# Design review: a nanobody against Tetrahymena Skp1

The starting design is a 126-residue nanobody (VHH) modelled against a largely helical surface of the S-phase kinase-associated protein 1 (Skp1) homolog from Tetrahymena thermophila. Every structure and outcome here reflects a computed view of the interface, not a laboratory measurement.

Target sequence: MDKGSTKVKLLSLENEIIEVDEEVAKKSQLIKNMIEDTGTEDDIPIPNVKKEILLKILEYCEKHKNDNPPEIEKPLTTSNLSELVDPYDAKFIDIENLEQLFEIILAANYLDIKSLLDLACAKVATLIKNKTPDEIRKTFNIPNDFTPEEEAQIREENKWAEEATS

Starting design: EVQLVESGGGLVQPGGSLRLSCAASGRIGTILFQAWYRQAPGKGRELVAGIFFDGATQYADSVKGRFTISRDNAKNTLYLQMNSLRPEDTAVYYCVALGLEPDPSGGGKPRLSLYWGQGTLVTVSS

Modelled complex:
Amino acid sequence: MDKGSTKVKLLSLENEIIEVDEEVAKKSQLIKNMIEDTGTEDDIPIPNVKKEILLKILEYCEKHKNDNPPEIEKPLTTSNLSELVDPYDAKFIDIENLEQLFEIILAANYLDIKSLLDLACAKVATLIKNKTPDEIRKTFNIPNDFTPEEEAQIREENKWAEEATS
Amino acid sequence: EVQLVESGGGLVQPGGSLRLSCAASGRIGTILFQAWYRQAPGKGRELVAGIFFDGATQYADSVKGRFTISRDNAKNTLYLQMNSLRPEDTAVYYCVALGLEPDPSGGGKPRLSLYWGQGTLVTVSS
Repeated sequence: MDKGSTKVKLLSLENEIIEVDEEVAKKSQLIKNMIEDTGTEDDIPIPNVKKEILLKILEYCEKHKNDNPPEIEKPLTTSNLSELVDPYDAKFIDIENLEQLFEIILAANYLDIKSLLDLACAKVATLIKNKTPDEIRKTFNIPNDFTPEEEAQIREENKWAEEATS
Repeated sequence: EVQLVESGGGLVQPGGSLRLSCAASGRIGTILFQAWYRQAPGKGRELVAGIFFDGATQYADSVKGRFTISRDNAKNTLYLQMNSLRPEDTAVYYCVALGLEPDPSGGGKPRLSLYWGQGTLVTVSS
């Protein structure tokens, strides 16, 4: 009875085993290719993805194992993803901890899960929409590349532009 | 060590066209967003056009239908085709890239970086 469901073992960055249905794991094109090349007898190493992130990604893959989310309409007409994607996907990617969002992007790219990568990139797009580069630095906590001395120099070199306006 | 270098600026008459290029030297990692911003005299920096990792584009209302952003991943180069140029398009144009890199040791936090070029001047004057 249980032999109708094939399980595979994924090995996380921490070398911890995650057991998952083969069909769920195959939502990753990388894992699908590995299974086709070497089968499921051995553990499948996923050395670049932490267990926590891999589990969250597999939750997404489980939800979508029997469907393919539609491509997200371009260009984005709104910053509200719940207007653009189904409610599950909007909630899934509504991640307050941006470091986790970035880890999901890197993992989805590495694992080649196109629909998840598209969803995560749409989330980034909503965070960037209508922002200046300084606002982008602030939104994503990116350090200013200039020292105070360098910033002052740039301000002095740009003074002619400010004084040229009425 | 990433450098973005813009080229293609110059003096052009109203109604003319220019094509800006932005070449990246070095590895940016996963490029979440690339864009052209501009700064006219006495004004702040404003978005002109952007392109996201999945290819989605974004344009300022003032340039829609006249400007086209594109990229060539093989050449690691971003482009801005500017048609029907107006004096109001006069500005220094800056290339911007938002890159995401994994922690090299594998267990730490990913690094997000925002790269700028030094700009290329576009002057639209009769």

Numbering is sequential along each chain, not an antibody scheme. The binder's CDR3 lays L100, P102 and P110 on the target helix bearing F102 and L106, while binder L112 reaches target F140 and I142. CDR1 touches target I105 and I128, and CDR2 sits between target K74 and the helix running through L117, C121 and A125. Each design is built on the current lead, and its swaps carry forward only if it takes over.

## CDR2 and CDR3 along the target helices

With D54→S and E101→A in place, predicted binding is stronger than for the starting design. Serine keeps the backbone hydrogen bond to target K74 and removes a negative charge beside target D118, while binder position 101 only grazes target L106 either way. Relief of repulsion is a plausible cause, though neither swap is tested alone. This design becomes the current lead.

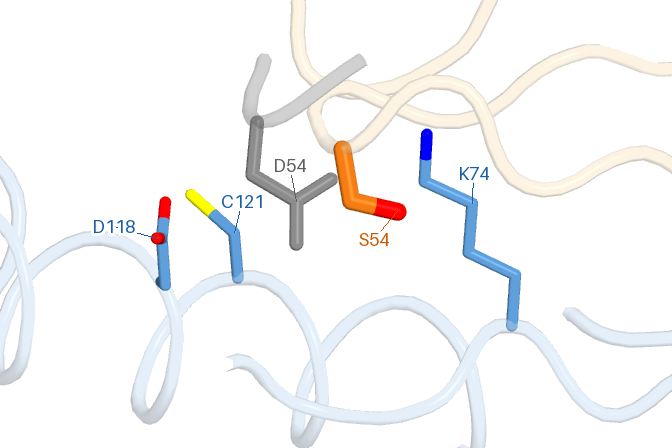
D54→S near target K74, D118 and C121, with the old side chain gray, the new one orange and target residues blue. These views use one predicted model apiece and draw its polar contacts as dashes; a bond that most other predictions lack is treated as absent in the text.

A56→I with L112→K renders the binder slightly more potent in the prediction. Isoleucine extends beyond target K74 to L76 and C121. Lysine keeps leucine's contacts with target F102, F140 and I142 and adds a salt bridge to target E99. The pose also shifts, further blurring the credit. Both swaps carry forward.

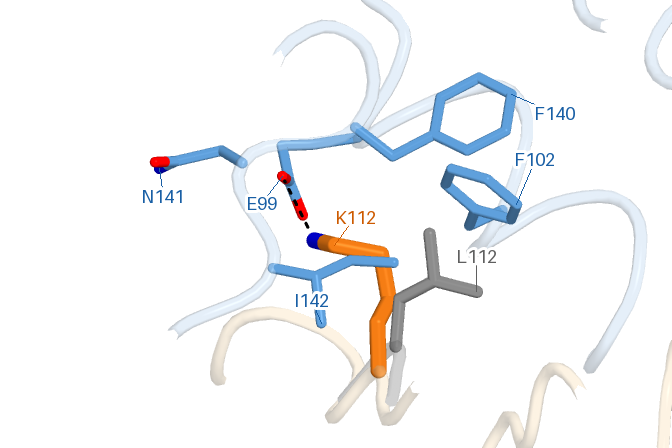
L112→K among target E99, F102, F140 and I142.

The S54→N and G107→D variant is assessed next, and its computed binding is on par with the current lead's. Asparagine hydrogen-bonds to target D118 but leaves L117, and its backbone bond moves from target K114 to K74, perhaps an even trade. Binder position 107 stays at the fringe, near target L13 and K50. Neither swap is kept.

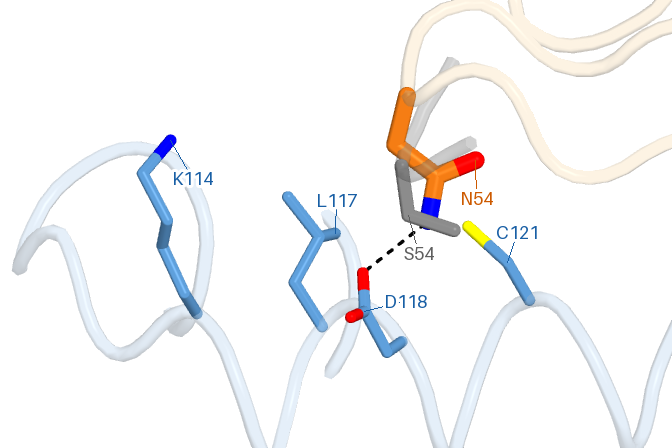
S54→N beside target K114, L117, D118 and C121.

With P110→N and K112→L, modelled binding is weaker than for the current lead. Proline rests against target F102, E103 and L106, whereas asparagine merely brushes L106. Leucine retains the hydrophobic contacts at 112 but cannot pair with target E99. Either loss may matter, since neither position gains a contact in return.

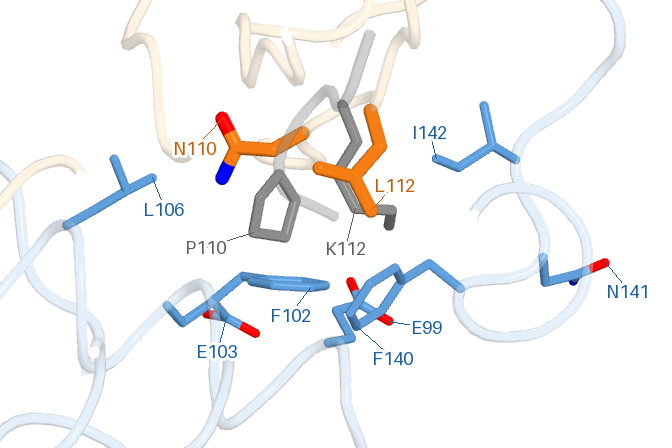
P110→N and K112→L with target E99, F102, E103, L106 and F140.

F53→I alone makes the binder more potent in the prediction. Phenylalanine touches target N109 and L117, and isoleucine touches only L117. The smaller, branched hydrophobe may fit more comfortably, but the contacts do not explain the gain. I53 joins the current lead.

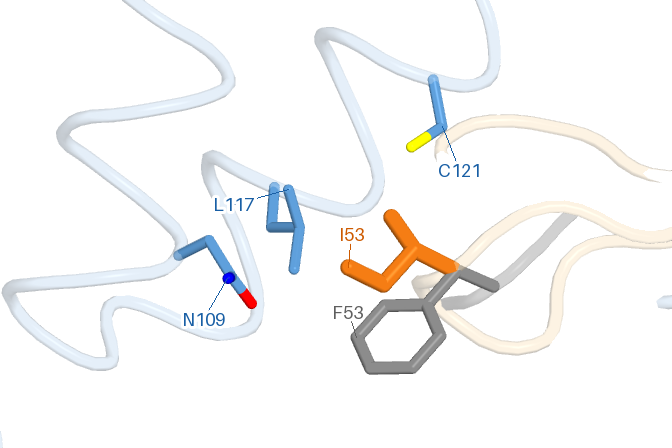
F53→I near target N109, L117 and C121.

## CDR1 and the backbone pairing at target L76

For the F33→V and T57→M variant, expected binding matches the current lead's. Valine gives up phenylalanine's contact with target I128. Methionine preserves the backbone-to-backbone hydrogen bond with target L76 and touches target K74 as well as P75. The effects may be small or may cancel, and the lead is unchanged.

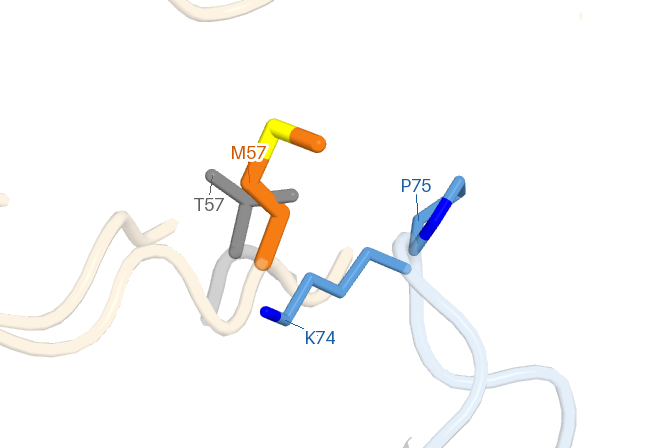
T57→M beside target K74 and P75.

With L32→Y and K112→H in place, predicted binding is about the same as for the current lead. Tyrosine holds target F102 but loses I105. Histidine forfeits the salt bridge to target E99 while still covering F102, F140 and I142, which suggests that the bridge is dispensable.

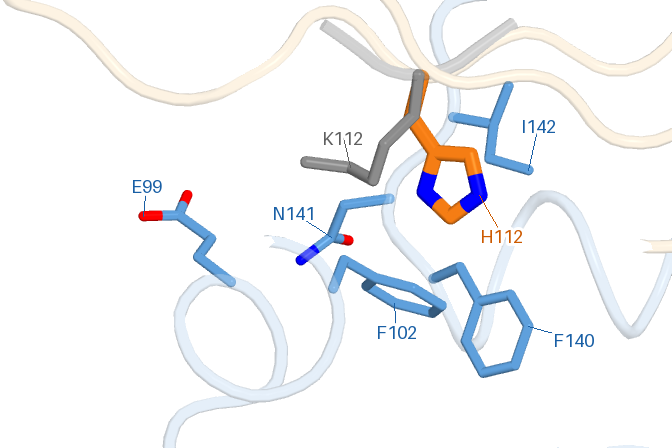
K112→H among target E99, F102, F140 and I142.

T30→W with T57→W renders the binder slightly less potent in the model. Binder W30 settles onto target I105, L106 and N109, where threonine hardly reaches, and W57 adds target K74. However, binder I53 loses target L117, and binder I56 loses target K74 and C121. The bulky rings may win their contacts at CDR2's expense.

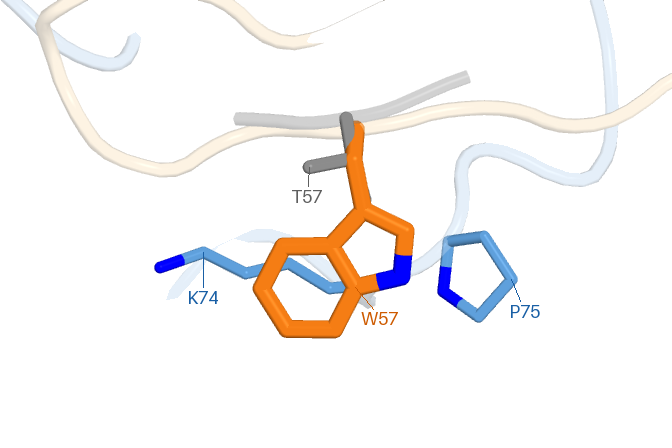
T57→W beside target K74 and P75.

## Target L117 and the surface from E99 to I142

The P110→V variant has computed binding on par with the current lead's. Valine covers the same target residues, F102, E103 and L106, and adds a backbone hydrogen bond to target E99. A compact nonpolar side chain appears sufficient here, even without proline's ring. The lead retains P110.

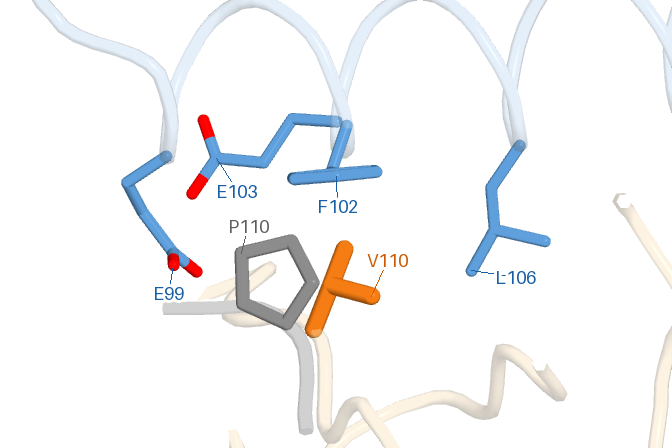
P110→V against target E99, F102, E103 and L106.

With I53→Q and L114→I, binding is predicted to be weaker than for the current lead. Glutamine exchanges nonpolar contact with target L117 for a hydrogen bond to N109. Binder I114 keeps target I142 but loses both the packing and the backbone bond to R137. Either swap could be responsible.

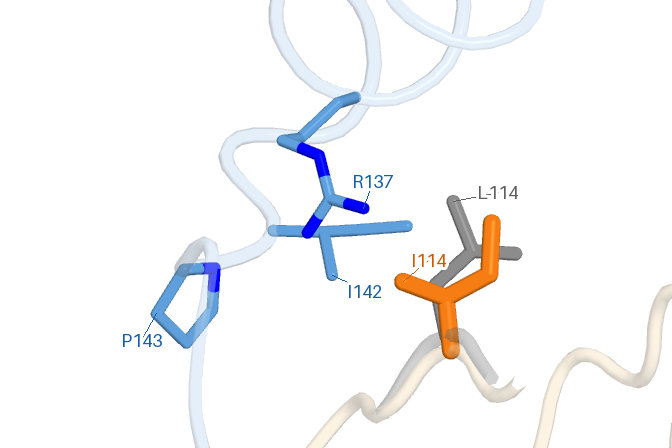
L114→I near target R137, I142 and P143, with the old binder laid onto the new pose.

S54→Q lowers the binder's modelled potency. Glutamine keeps serine's contacts with target L117, D118 and C121, including the D118 hydrogen bond, and adds a backbone bond to target K74. Nearby, binder I56 loses target C121 and A122. Crowding by the longer side chain is possible, although the contacts alone do not settle the cause.

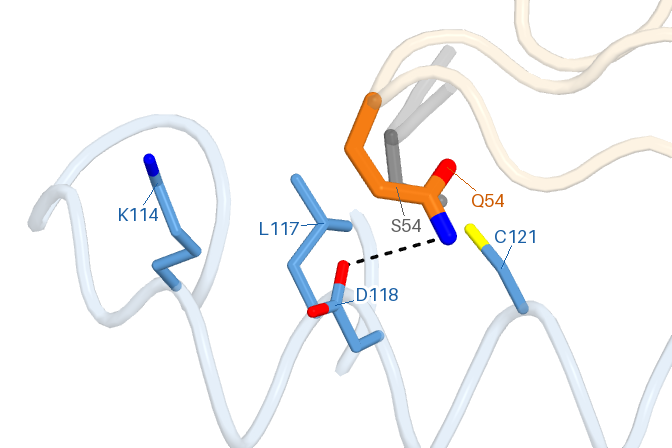
S54→Q beside target K114, L117, D118 and C121.

Next comes L114→F, whose expected binding is level with the current lead's. Phenylalanine stays on target I142 and trades R137 for contact with target P133 and a backbone bond to D145. This edge seems able to accommodate a larger hydrophobe, but the swap is not kept.

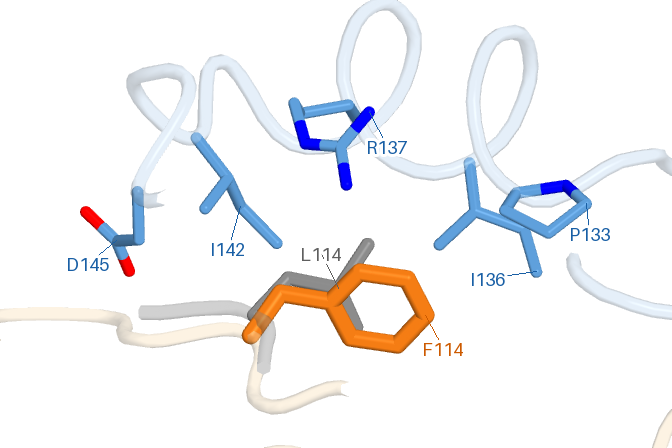
L114→F among target P133, R137, I142 and D145.

With P110→R and K112→I in place, predicted binding is about the same as for the current lead. Arginine replaces proline's packing with a salt bridge to target E103. Isoleucine loses the bridge to target E99 but lies against L98, E99, F102, F140 and I142. Unlike the earlier asparagine and leucine pair, both gain something, which may offset the losses.

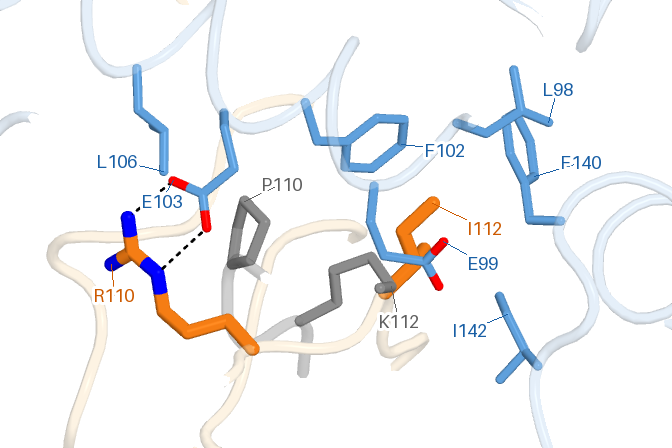
P110→R and K112→I with target L98, E99, F102, E103 and F140.

## The pocket by target L76 and the hydrophobic contacts of CDR3

I56→D with T57→A renders the binder less potent in the prediction. In the current lead, I56 nestles among target I72, K74, L76, D118, C121 and A122. Aspartate keeps only K74, forming a salt bridge, and brings negative charge near target D118. Alanine loses the backbone bond to target L76. The new ion pair apparently cannot repay these combined costs.

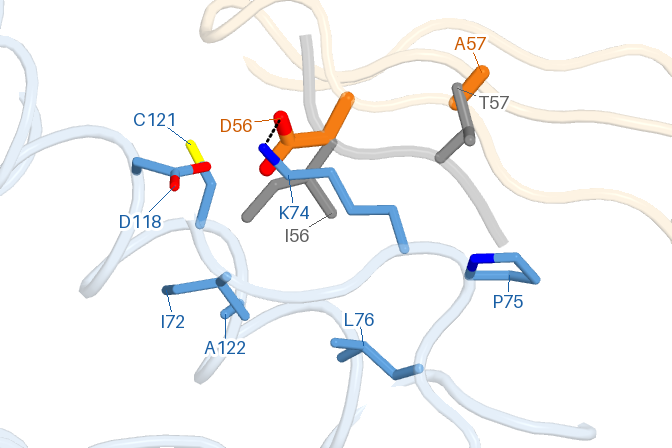
I56→D and T57→A with target I72, K74, P75, L76, D118 and C121.

The T57→Y variant is computed to bind on par with the current lead. Tyrosine keeps target P75 and the backbone bond to L76 and adds K74, while binder I56 loses target K74 and C121. A main-chain bond needs no particular side chain, which may explain the tolerance.

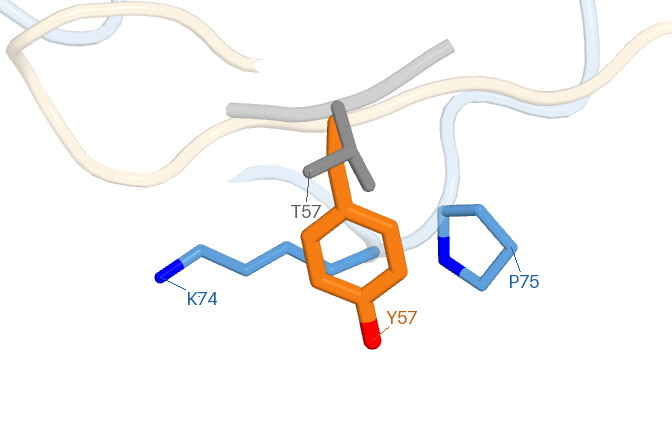
T57→Y beside target K74 and P75.

With I56→F and T57→M, modelled binding is weaker than for the current lead. Phenylalanine reaches only target K74 and L76, and methionine loses the backbone pairing with L76. Binder S54 also loses its hydrogen bond to target D118. Because M57 keeps the pairing in an earlier design, a poorly fitting ring at 56 is a reasonable suspicion, though it is not tested alone.

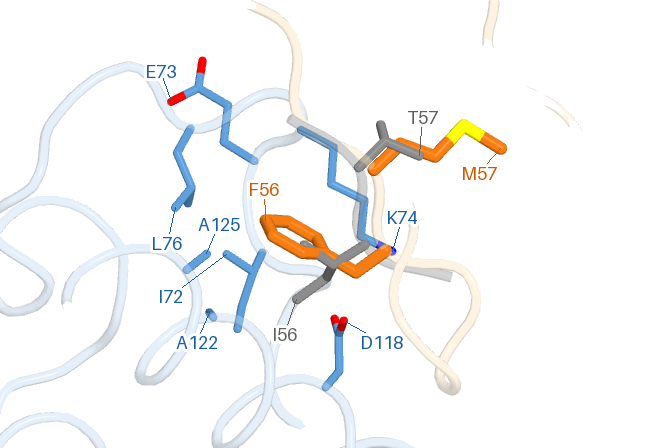
I56→F and T57→M near target I72, K74, L76, D118 and A122.

L32→V with L114→W leaves the binder neither more nor less potent in the prediction. Valine keeps target I105 but loses F102. Tryptophan retains contact with target R137 and I142 and adds I136, without the backbone bond to R137. Both sites appear to accept hydrophobes of different sizes.

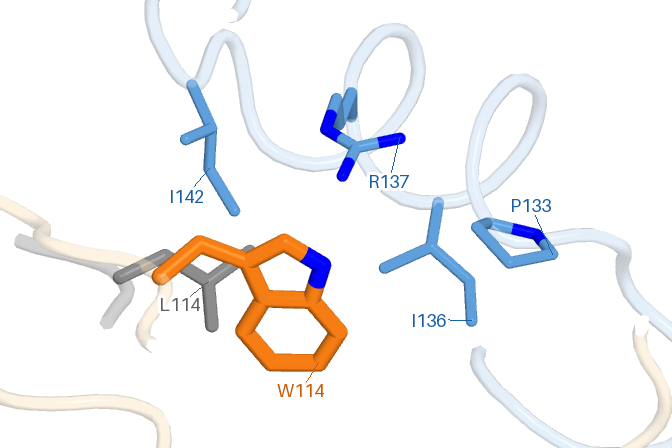
L114→W among target P133, I136, R137 and I142.

For the G55→E and I56→D variant, expected binding is weaker than the current lead's. Glycine skims target K74, and glutamate finds no lasting partner. Aspartate again pairs with K74, abandons the rest of the pocket and sits near target D118. Lost packing and repulsion would fit both D56 designs, though replacing a flexible glycine may also contribute.

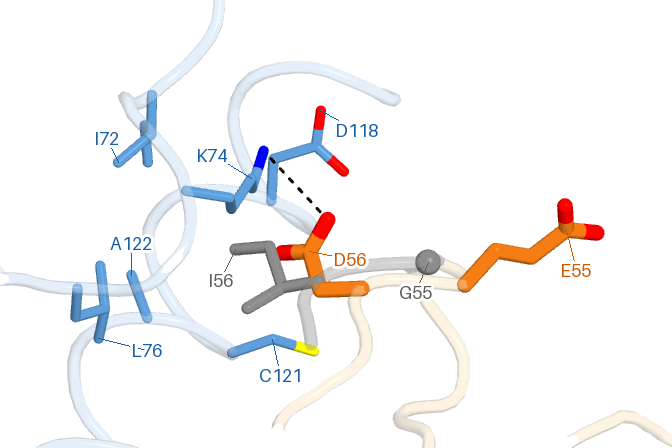
G55→E and I56→D near target K74, L76, D118 and C121.

With Q58→I and L100→V in place, predicted binding is about the same as for the current lead. Binder position 58 moves from target A125 to L76, and the shorter valine keeps target F102 and L106 while losing I105. Much of the nonpolar contact survives, which may explain the tie. Neither swap is kept.

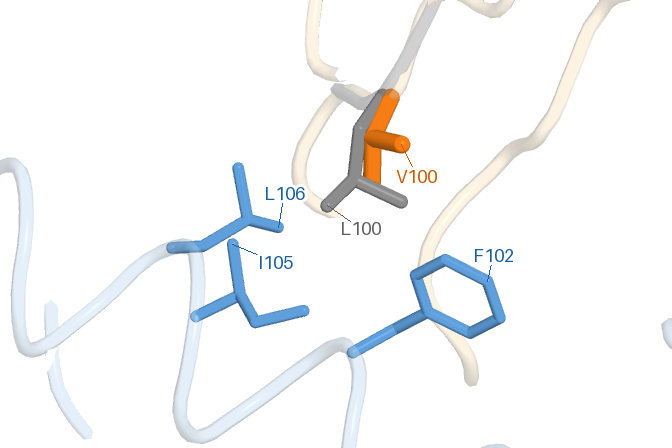
L100→V against target F102, I105 and L106.

## The whole interface

The best design overall carries D54→S, E101→A, A56→I, L112→K and F53→I. It is predicted to bind far better than the starting design, and its interface is modelled with confidence.

Final design: EVQLVESGGGLVQPGGSLRLSCAASGRIGTILFQAWYRQAPGKGRELVAGIFISGITQYADSVKGRFTISRDNAKNTLYLQMNSLRPEDTAVYYCVALGLAPDPSGGGKPRKSLYWGQGTLVTVSS

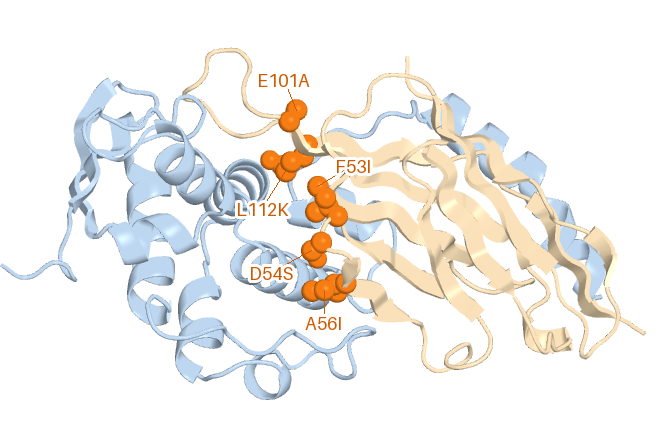
The final complex, with the target pale blue, the binder pale orange and side chains that differ from the start as orange spheres.

In the binder's CDR2, the predictions favor isoleucine at 53 against target L117, a small neutral residue such as serine or asparagine at 54 beside target D118, and isoleucine at 56 between target L76 and C121. Only the gain at 53 is isolated by a single swap. Binder position 57 accepts threonine, methionine or tyrosine in designs that keep its backbone paired with target L76.

In CDR3, they favor covering target F102, L106, F140 and I142. Leucine or valine serves at binder position 100, proline or valine at 110, a side chain with ample nonpolar surface at 112, and leucine or an aromatic residue at 114. The salt bridge to target E99 appears optional, and binder R110 is tolerated alongside I112.

The predictions argue against acidic residues at binder positions 54 and 56, close to target D118, and against glutamine at 54. Binder F56, Q53, N110, I114 and the W30 and W57 pair also warrant caution, although each is seen only in a double swap.